# Reading an antibody interface with FabZ

Our target was bacterial FabZ, the 3-hydroxyacyl-[acyl-carrier-protein] dehydratase: MSKVMLDSTAIQKIIPHRYPMLLIDRVEELVPGEMAVAKRNVTINEAVFNGHFPNNPVLPGALIVESLAQTGAVALLSQEDFKGKTAYFGGIESAEFRKVVRPGDTMRLEVHLEKVRGHIGLGKGVATVDGKRACTAELTFFID

The starting binder was this antibody Fv: VH: EVTLKESGPALVKPTQTLTLTCTFSGFSLIYSSPNVGWIRQPPGKALEWLANIDGDDDKYYNPSLKNRLTISKDTSKNQVVLTMTNMDPVDTATYYCARILYLVFGVWGQGTMVTVSS VL: DIQMTQSPSSLSASVGDRVTITCLASEDIDDDLAWYQQKPGKAPKLLIYAAKILHSGVPSRFSGSGSGTDYTLTISSLQPEDFATYYCQQSYENPLTFGGGTKVEIK

Co-folded model of the target and the binder:
Amino acid sequence: MSKVMLDSTAIQKIIPHRYPMLLIDRVEELVPGEMAVAKRNVTINEAVFNGHFPNNPVLPGALIVESLAQTGAVALLSQEDFKGKTAYFGGIESAEFRKVVRPGDTMRLEVHLEKVRGHIGLGKGVATVDGKRACTAELTFFID
Amino acid sequence: EVTLKESGPALVKPTQTLTLTCTFSGFSLIYSSPNVGWIRQPPGKALEWLANIDGDDDKYYNPSLKNRLTISKDTSKNQVVLTMTNMDPVDTATYYCARILYLVFGVWGQGTMVTVSS
Amino acid sequence: DIQMTQSPSSLSASVGDRVTITCLASEDIDDDLAWYQQKPGKAPKLLIYAAKILHSGVPSRFSGSGSGTDYTLTISSLQPEDFATYYCQQSYENPLTFGGGTKVEIK
Repeated sequence: MSKVMLDSTAIQKIIPHRYPMLLIDRVEELVPGEMAVAKRNVTINEAVFNGHFPNNPVLPGALIVESLAQTGAVALLSQEDFKGKTAYFGGIESAEFRKVVRPGDTMRLEVHLEKVRGHIGLGKGVATVDGKRACTAELTFFID
Repeated sequence: EVTLKESGPALVKPTQTLTLTCTFSGFSLIYSSPNVGWIRQPPGKALEWLANIDGDDDKYYNPSLKNRLTISKDTSKNQVVLTMTNMDPVDTATYYCARILYLVFGVWGQGTMVTVSS
Repeated sequence: DIQMTQSPSSLSASVGDRVTITCLASEDIDDDLAWYQQKPGKAPKLLIYAAKILHSGVPSRFSGSGSGTDYTLTISSLQPEDFATYYCQQSYENPLTFGGGTKVEIK
């Protein structure tokens, strides 16, 4: 098991996301303002699989991107200078999906912040399952 | 920012065991052990992958060298250690450790030259 | 094992030239390809991962393209600091393997 930096309770002290939109389970690596590595366990009990898809449960690609965004938000909002500020999802510059993610998979979510200029942050993320890329994304964050 | 530095002997005799240490430093490394790989480069030659160790302590070795290599980490010292047995003059190379980011070698140490000769 | 074949092994070009380096994988690697730059006496530096994504701080004159088995690194306008040897590396399966390198010399 990887070393846990932040459990789910600690994550909720950094980002405002709550059930059913809190999509990251723990943070295993954190360098405030620079990067974070989070994990998400994908389980059959998640309500999304009732509709996506019947008899063929597949994690929607949009939720993979959201998981990366929340990981980036942890890296961004863990900084002392950004306490009390709000990070809004500013845009998806690119996203590519390489592998389907299913119940039973654990996603490793790695996000690096490349720029924070005034009110805008840029991050690059990779989601992997079993060491293979499931998603790559470039995301922008709008800071309060 | 996390940085890496290789340390070990510059000169090793044939048949001896080489032990190399990769030390991580940076203001934010205290609680994590990054994914690390070792790569070597003989003088004037291409790069050759040796071994990886991930955060779950899973280890991966180049099969051509598997019986000679051992990789381990000492999280209390922020170190990753590579041991290579039965050194031969053909193993003369610069040895690098690197932090794995995005599944690739994103940050490299400066390298340490190891010469194997009598 | 997946073998990576780079071409050319060396080239000479002038500042401002467009430079193209190719990398062939012996089997499909699903864009799991990195490009590294290495200057004499220095460690390699990551330029590009996932075939086409620029690493942080890499100038936009560098780009990666290709798919399947055929990949290309392009420098759109060669600068004096781009004199180096360039390596591709597949990360699709172990053992991880590197190309033989391409030495770029400025005329």

Every structure here was modeled, so take each effect on binding as a prediction, not a measurement. Antibody residues carry HC or LC, for heavy or light chain, and are numbered sequentially along each chain; all other residues belong to FabZ.

The site lay across several strands and their adjoining loops. HC CDR3 covered His112, Val126 and Thr128 and formed a salt bridge with Glu29, while HC CDR1 and CDR2 touched the target's N-terminal segment. Aspartates in LC CDR1 paired with Arg98 and Arg133, and LC CDR2 reached Glu96, Glu114 and Lys124.

Each mutant was built from, and compared with, the best design so far, which we will call the reference.

## HC CDR3 and the surrounding loops

The first mutant combined HC Ser28→Val with HC Tyr102→Arg and scored far below the reference. HC Ser28 had no stable contact, but HC Tyr102 had rested against His112 and Val126, its backbone hydrogen-bonded to Glu110. The mutant could not be placed reliably on FabZ. Trading a packed ring for a flexible cation was a plausible cause, although neither mutation was tested alone.

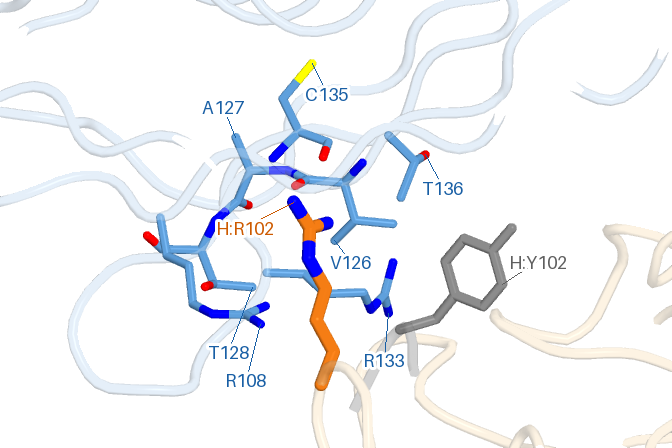
HC Tyr102→Arg is overlaid on the reference pose, with the old side chain in gray, the new one in orange, and FabZ residues including Val126, Thr128 and Arg133 in blue. Dashes in these pictures mark polar contacts in a single prediction; the text goes by what most predictions agree on, which may be fewer bonds.

HC Leu101→Tyr with LC Lys52→Tyr left predicted binding about the same, so the starting design remained the reference. HC Tyr101 leaned on His112 as the leucine had. LC Tyr52 gave up the lysine's salt bridge to Glu96 and found no lasting partner. Elsewhere, HC Asp56 gained a bridge to Lys39 but approached the like charge of Glu28, so gains and losses may have offset each other.

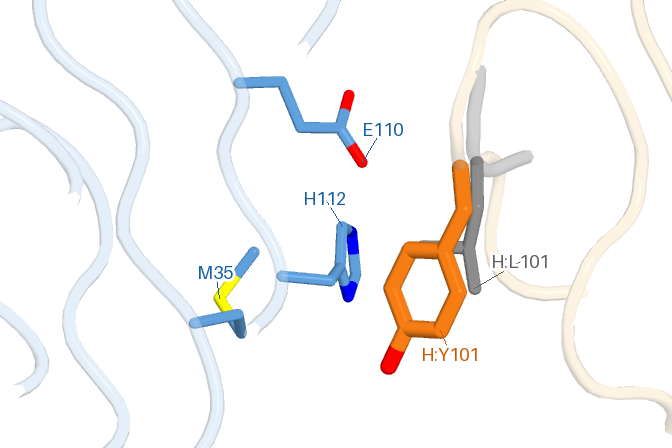
HC Leu101→Tyr is shown beside FabZ Met35, Glu110 and His112.

HC Asn35→His with HC Leu101→Glu was predicted to strengthen binding, and both mutations were carried forward. HC Asn35 had only grazed Arg108; the histidine grazed Glu29 too. HC Glu101 kept the packing against His112, now with a polar side chain. HC Tyr102 gained a hydrogen bond to the Lys124 backbone, and HC Asp56 again paired with Lys39 near Glu28. The benefit may have come from small adjustments across the site, and cannot be assigned to either mutation.

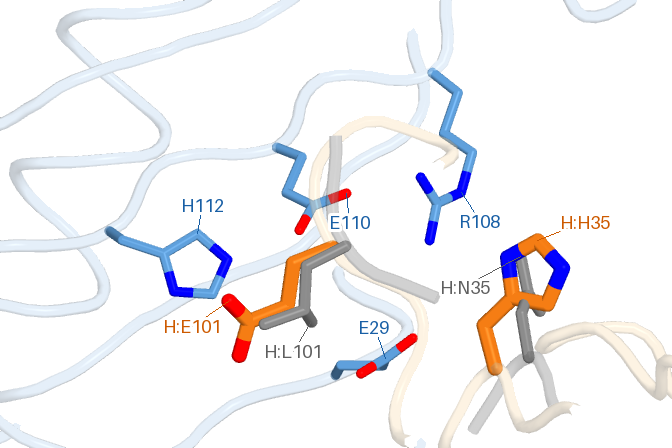
HC Leu101→Glu and HC Asn35→His appear with FabZ Glu29, Arg108, Glu110 and His112.

## Around Glu28, Glu29 and LC CDR2

With HC Asp56→Lys and LC Ser56→Lys, the mutant scored about level with the new reference and was set aside. HC Asp56 had been attracted by Lys39 and repelled by Glu28. Reversing its charge removed that repulsion but created another with Lys39, and a backbone hydrogen bond to Lys3 disappeared. Such mixed surroundings may suit neither charge especially well. LC Lys56 still lay against Glu114, and LC Ile53 picked up Lys124.

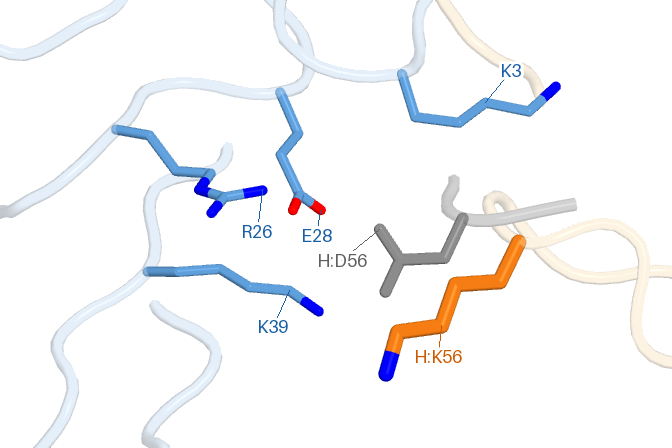
HC Asp56→Lys is shown among FabZ Lys3, Arg26, Glu28 and Lys39.

HC Ser33→Asp together with LC Tyr49→Arg was expected to hurt badly, and neither was kept. HC Ser33 had lightly brushed Lys3, Glu28 and Glu29, and the framework residue LC Tyr49 had skimmed Lys124 and Val126. No trustworthy complex emerged, so the new contacts were unknown. Either mutation could have introduced repulsion: an aspartate near glutamates, or an arginine near a lysine.

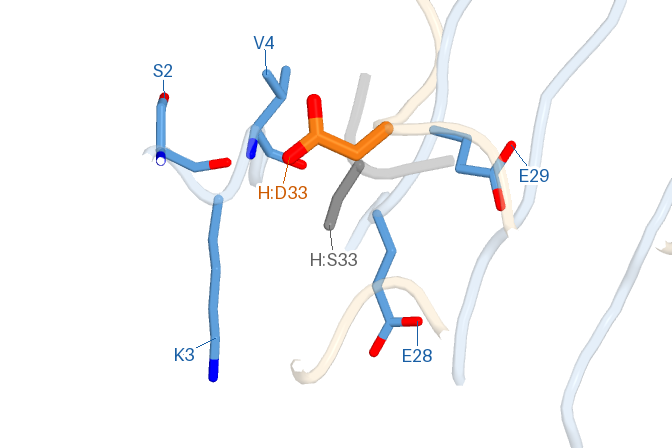
HC Ser33→Asp is superimposed on the reference pose near FabZ Lys3, Glu28 and Glu29.

HC Arg99→Lys plus LC Ser56→Asn gave a better predicted binder, which became the reference. HC Lys99 preserved the salt bridge to Glu29 while losing the arginine's contact with Met35. LC Asn56 sat against Glu114, as the serine had. A smaller cation could evidently serve Glu29, but these contacts did not explain the improvement.

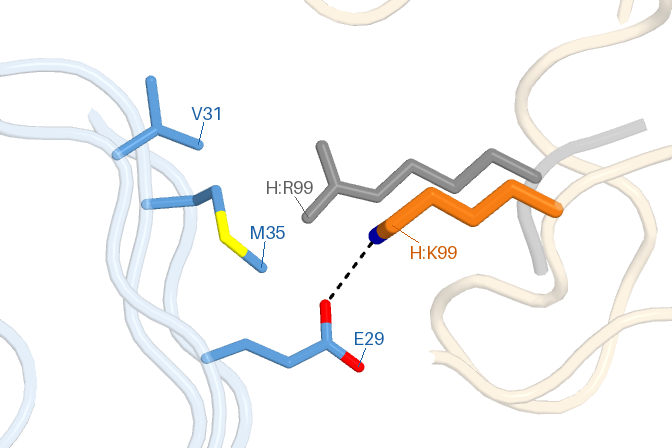
HC Arg99→Lys is drawn with FabZ Glu29, Val31 and Met35.

On its own, LC Asn56→His made little predicted difference, and the asparagine stayed. The histidine maintained the contact with Glu114, while HC Tyr102 added one with Gly125. Serine, lysine, asparagine and histidine had now all touched Glu114 from this position, suggesting that the contact demanded no particular chemistry.

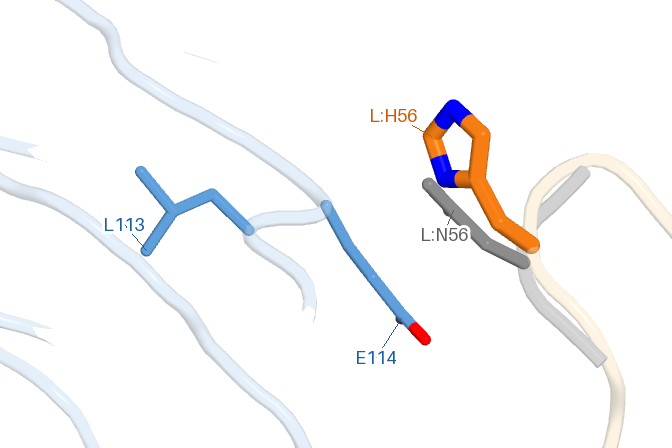
LC Asn56→His appears next to FabZ Leu113 and Glu114.

The framework mutation LC Tyr49→Ile scored roughly even with the reference and was not adopted. Isoleucine kept a faint contact with Val126 and lost the one with Lys124. Meanwhile, HC Tyr102 reached Gly125 and hydrogen-bonded to the His112 backbone. The ring of LC Tyr49 therefore seemed dispensable; if the earlier arginine had done harm, loss of the ring was probably not the reason.

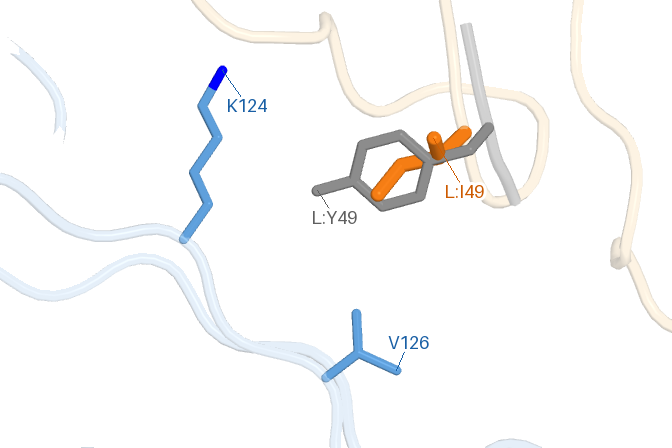
LC Tyr49→Ile is shown with FabZ Lys124 and Val126.

## The CDR1 loops and the basic patch

Pairing HC Ser33→Trp with LC Tyr92→Glu produced a far poorer predicted binder, which was discarded. HC Ser33 had been just within reach of Glu28 and Glu29, while LC Tyr92 had held Lys132 through packing and a backbone hydrogen bond. The mutant's placement was too uncertain to interpret. The bulky indole may have crowded its loop, or the light chain may have missed its tyrosine.

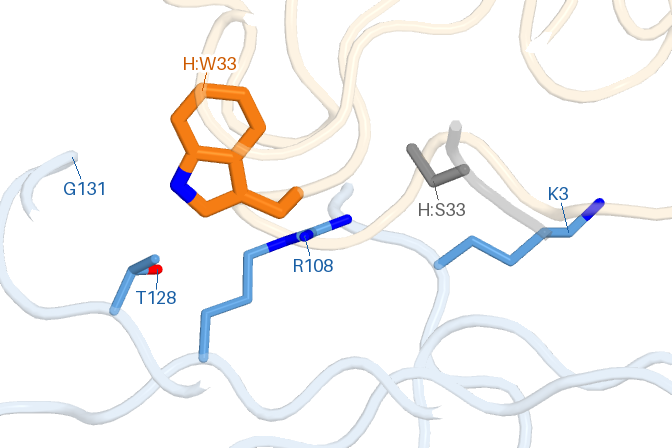
HC Ser33→Trp is laid over the reference pose with FabZ Lys3, Arg108, Thr128 and Gly131.

HC Glu101→Tyr with LC Asp31→Tyr was expected neither to help nor to hurt, and the reference stood. HC Tyr101 still met His112. LC Tyr31 lost the salt bridge to Arg98 but kept the packing there, along with its backbone hydrogen bond to Arg133. Elsewhere, HC Ser33 gained Lys3, HC Tyr102 lost its bond to Lys124, and LC Tyr92 stopped packing against Lys132. Backbone bonds can survive a change of side chain, which may have cushioned the lost charge.

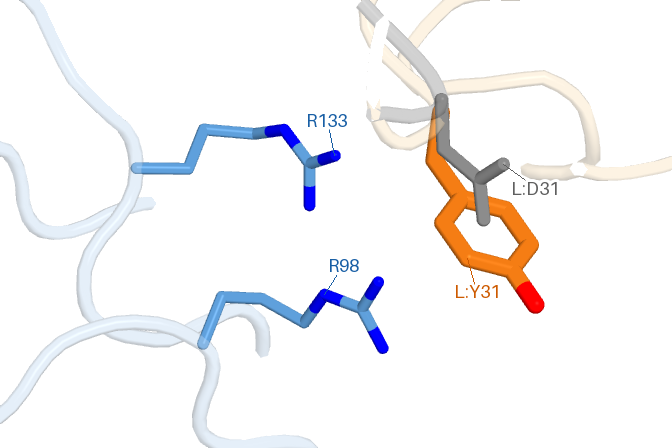
LC Asp31→Tyr is drawn beside FabZ Arg98 and Arg133.

The adjacent mutations HC Ser32→Val and HC Ser33→Tyr scored much like the reference and were left behind. Valine turned glancing contacts into packing against Met5, Glu28 and Glu29, whereas the tyrosine merely brushed Lys3. HC Tyr31 also settled against Leu30, and HC His35 against Arg108. More contact thus brought no clear predicted gain, perhaps because covering carboxylates with nonpolar groups costs them hydration.

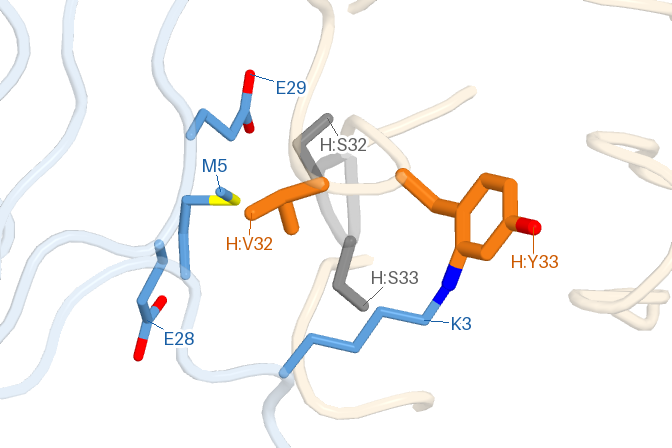
HC Ser32→Val and HC Ser33→Tyr appear with FabZ Lys3, Met5, Glu28 and Glu29.

## The CDR3 loops and FabZ's N-terminal region

HC Tyr102→Phe scored above the reference and replaced it. Removing the hydroxyl sacrificed the hydrogen bond to the Lys124 backbone. However, phenylalanine retained the backbone bond to Glu110 and the packing against Glu110, His112 and Val126, and extended that packing to Lys124 and Gly125. HC Tyr31 also gained Leu30. This single mutation earned the credit, probably because the ring could sit more snugly without a polar group to accommodate.

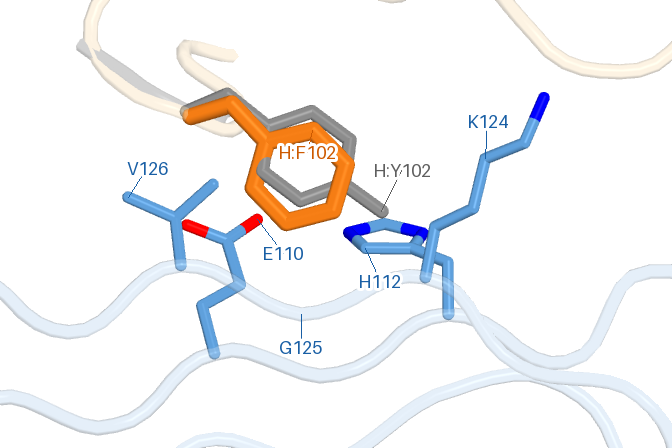
HC Tyr102→Phe is shown with FabZ Glu110, His112, Lys124, Gly125 and Val126.

LC Pro95→Val, in CDR3, was expected to help and joined the reference. Neither proline nor valine made sustained contact with FabZ. The changes appeared in HC CDR1: HC Phe27 gained Glu29, and HC Ser28 formed backbone-to-backbone hydrogen bonds with Ser2 and Leu30, while HC Tyr31 released Leu6 and Leu30. Replacing a rigid proline may have altered how the Fv sat, but the contacts did not reveal the mechanism.

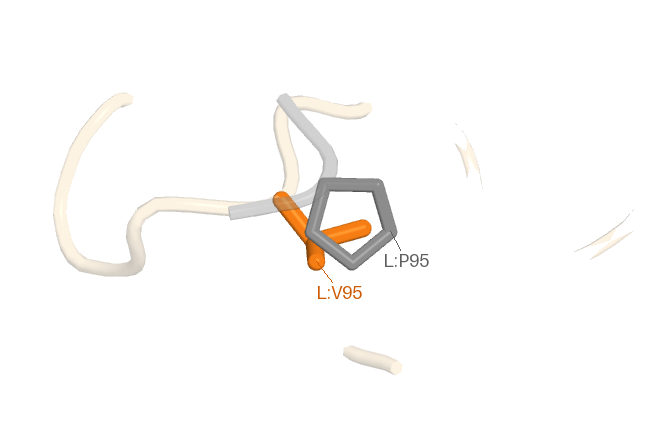
LC Pro95→Val is shown with no FabZ residue near enough to draw.

HC Leu29→Pro was predicted to weaken binding and was dropped. In the reference, the leucine nestled against Val4, Met5, Leu6, Glu28 and Glu29, and its backbone bonded to that of Leu30. Proline held none of these contacts. HC Phe24 and HC Phe27 also lost Met1, and the latter lost Glu29, although LC Asp30 gained a backbone bond to Arg98. Proline lacks both leucine's reach and an amide hydrogen, so it plausibly disturbed packing and backbone pairing together.

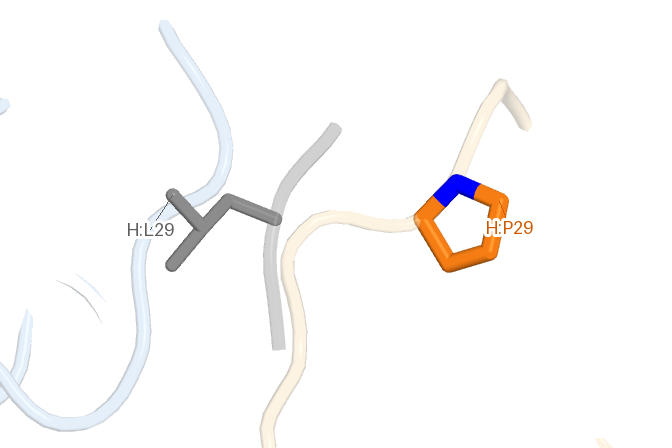
HC Leu29→Pro is shown with the reference binder overlaid on the mutant's pose and no FabZ residue close enough to draw.

## The whole interface

The best design carried HC Asn35→His, HC Arg99→Lys, HC Leu101→Glu, HC Tyr102→Phe, LC Ser56→Asn and LC Pro95→Val. It was a far better predicted binder than the starting Fv, with a confidently modeled interface.

Its sequence was: VH: EVTLKESGPALVKPTQTLTLTCTFSGFSLIYSSPHVGWIRQPPGKALEWLANIDGDDDKYYNPSLKNRLTISKDTSKNQVVLTMTNMDPVDTATYYCAKIEFLVFGVWGQGTMVTVSS VL: DIQMTQSPSSLSASVGDRVTITCLASEDIDDDLAWYQQKPGKAPKLLIYAAKILHNGVPSRFSGSGSGTDYTLTISSLQPEDFATYYCQQSYENVLTFGGGTKVEIK

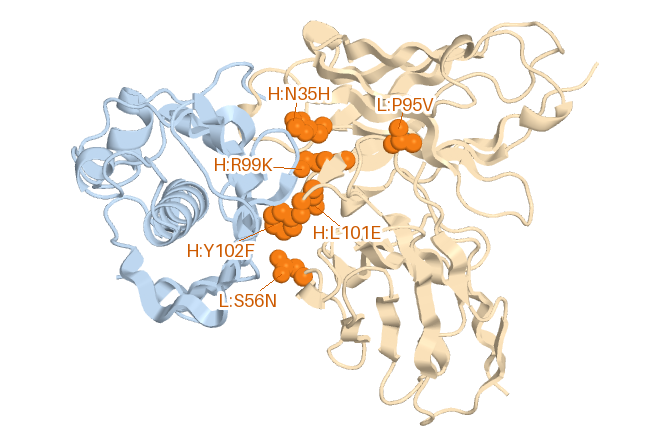
The final complex shows FabZ in pale blue and the antibody in pale orange, with the mutated side chains as orange spheres.

What did FabZ want from a binder? The predictions favored an aromatic ring at HC 102 over His112 and Val126, with phenylalanine ahead of tyrosine. They also favored leucine over proline at HC 29, in a loop that packed against the target's N-terminal region and paired with its backbone.

The best model retained complementary charges around these contacts: a cation at HC 99 for Glu29, and aspartates at LC 30 to 32 for Arg98 and Arg133. Not every salt bridge appeared essential, since mutants lacking those from LC 31 or LC 52 held their ground. HC 101 and LC 56 accepted varied side chains.

Besides proline at HC 29, the predictions argued against arginine at HC 102 or LC 49, aspartate or tryptophan at HC 33, and glutamate at LC 92, although each of these was tested only in a pair. Overall, they favored keeping the aromatic packing and backbone pairing intact, and did not reliably reward extra contact alone.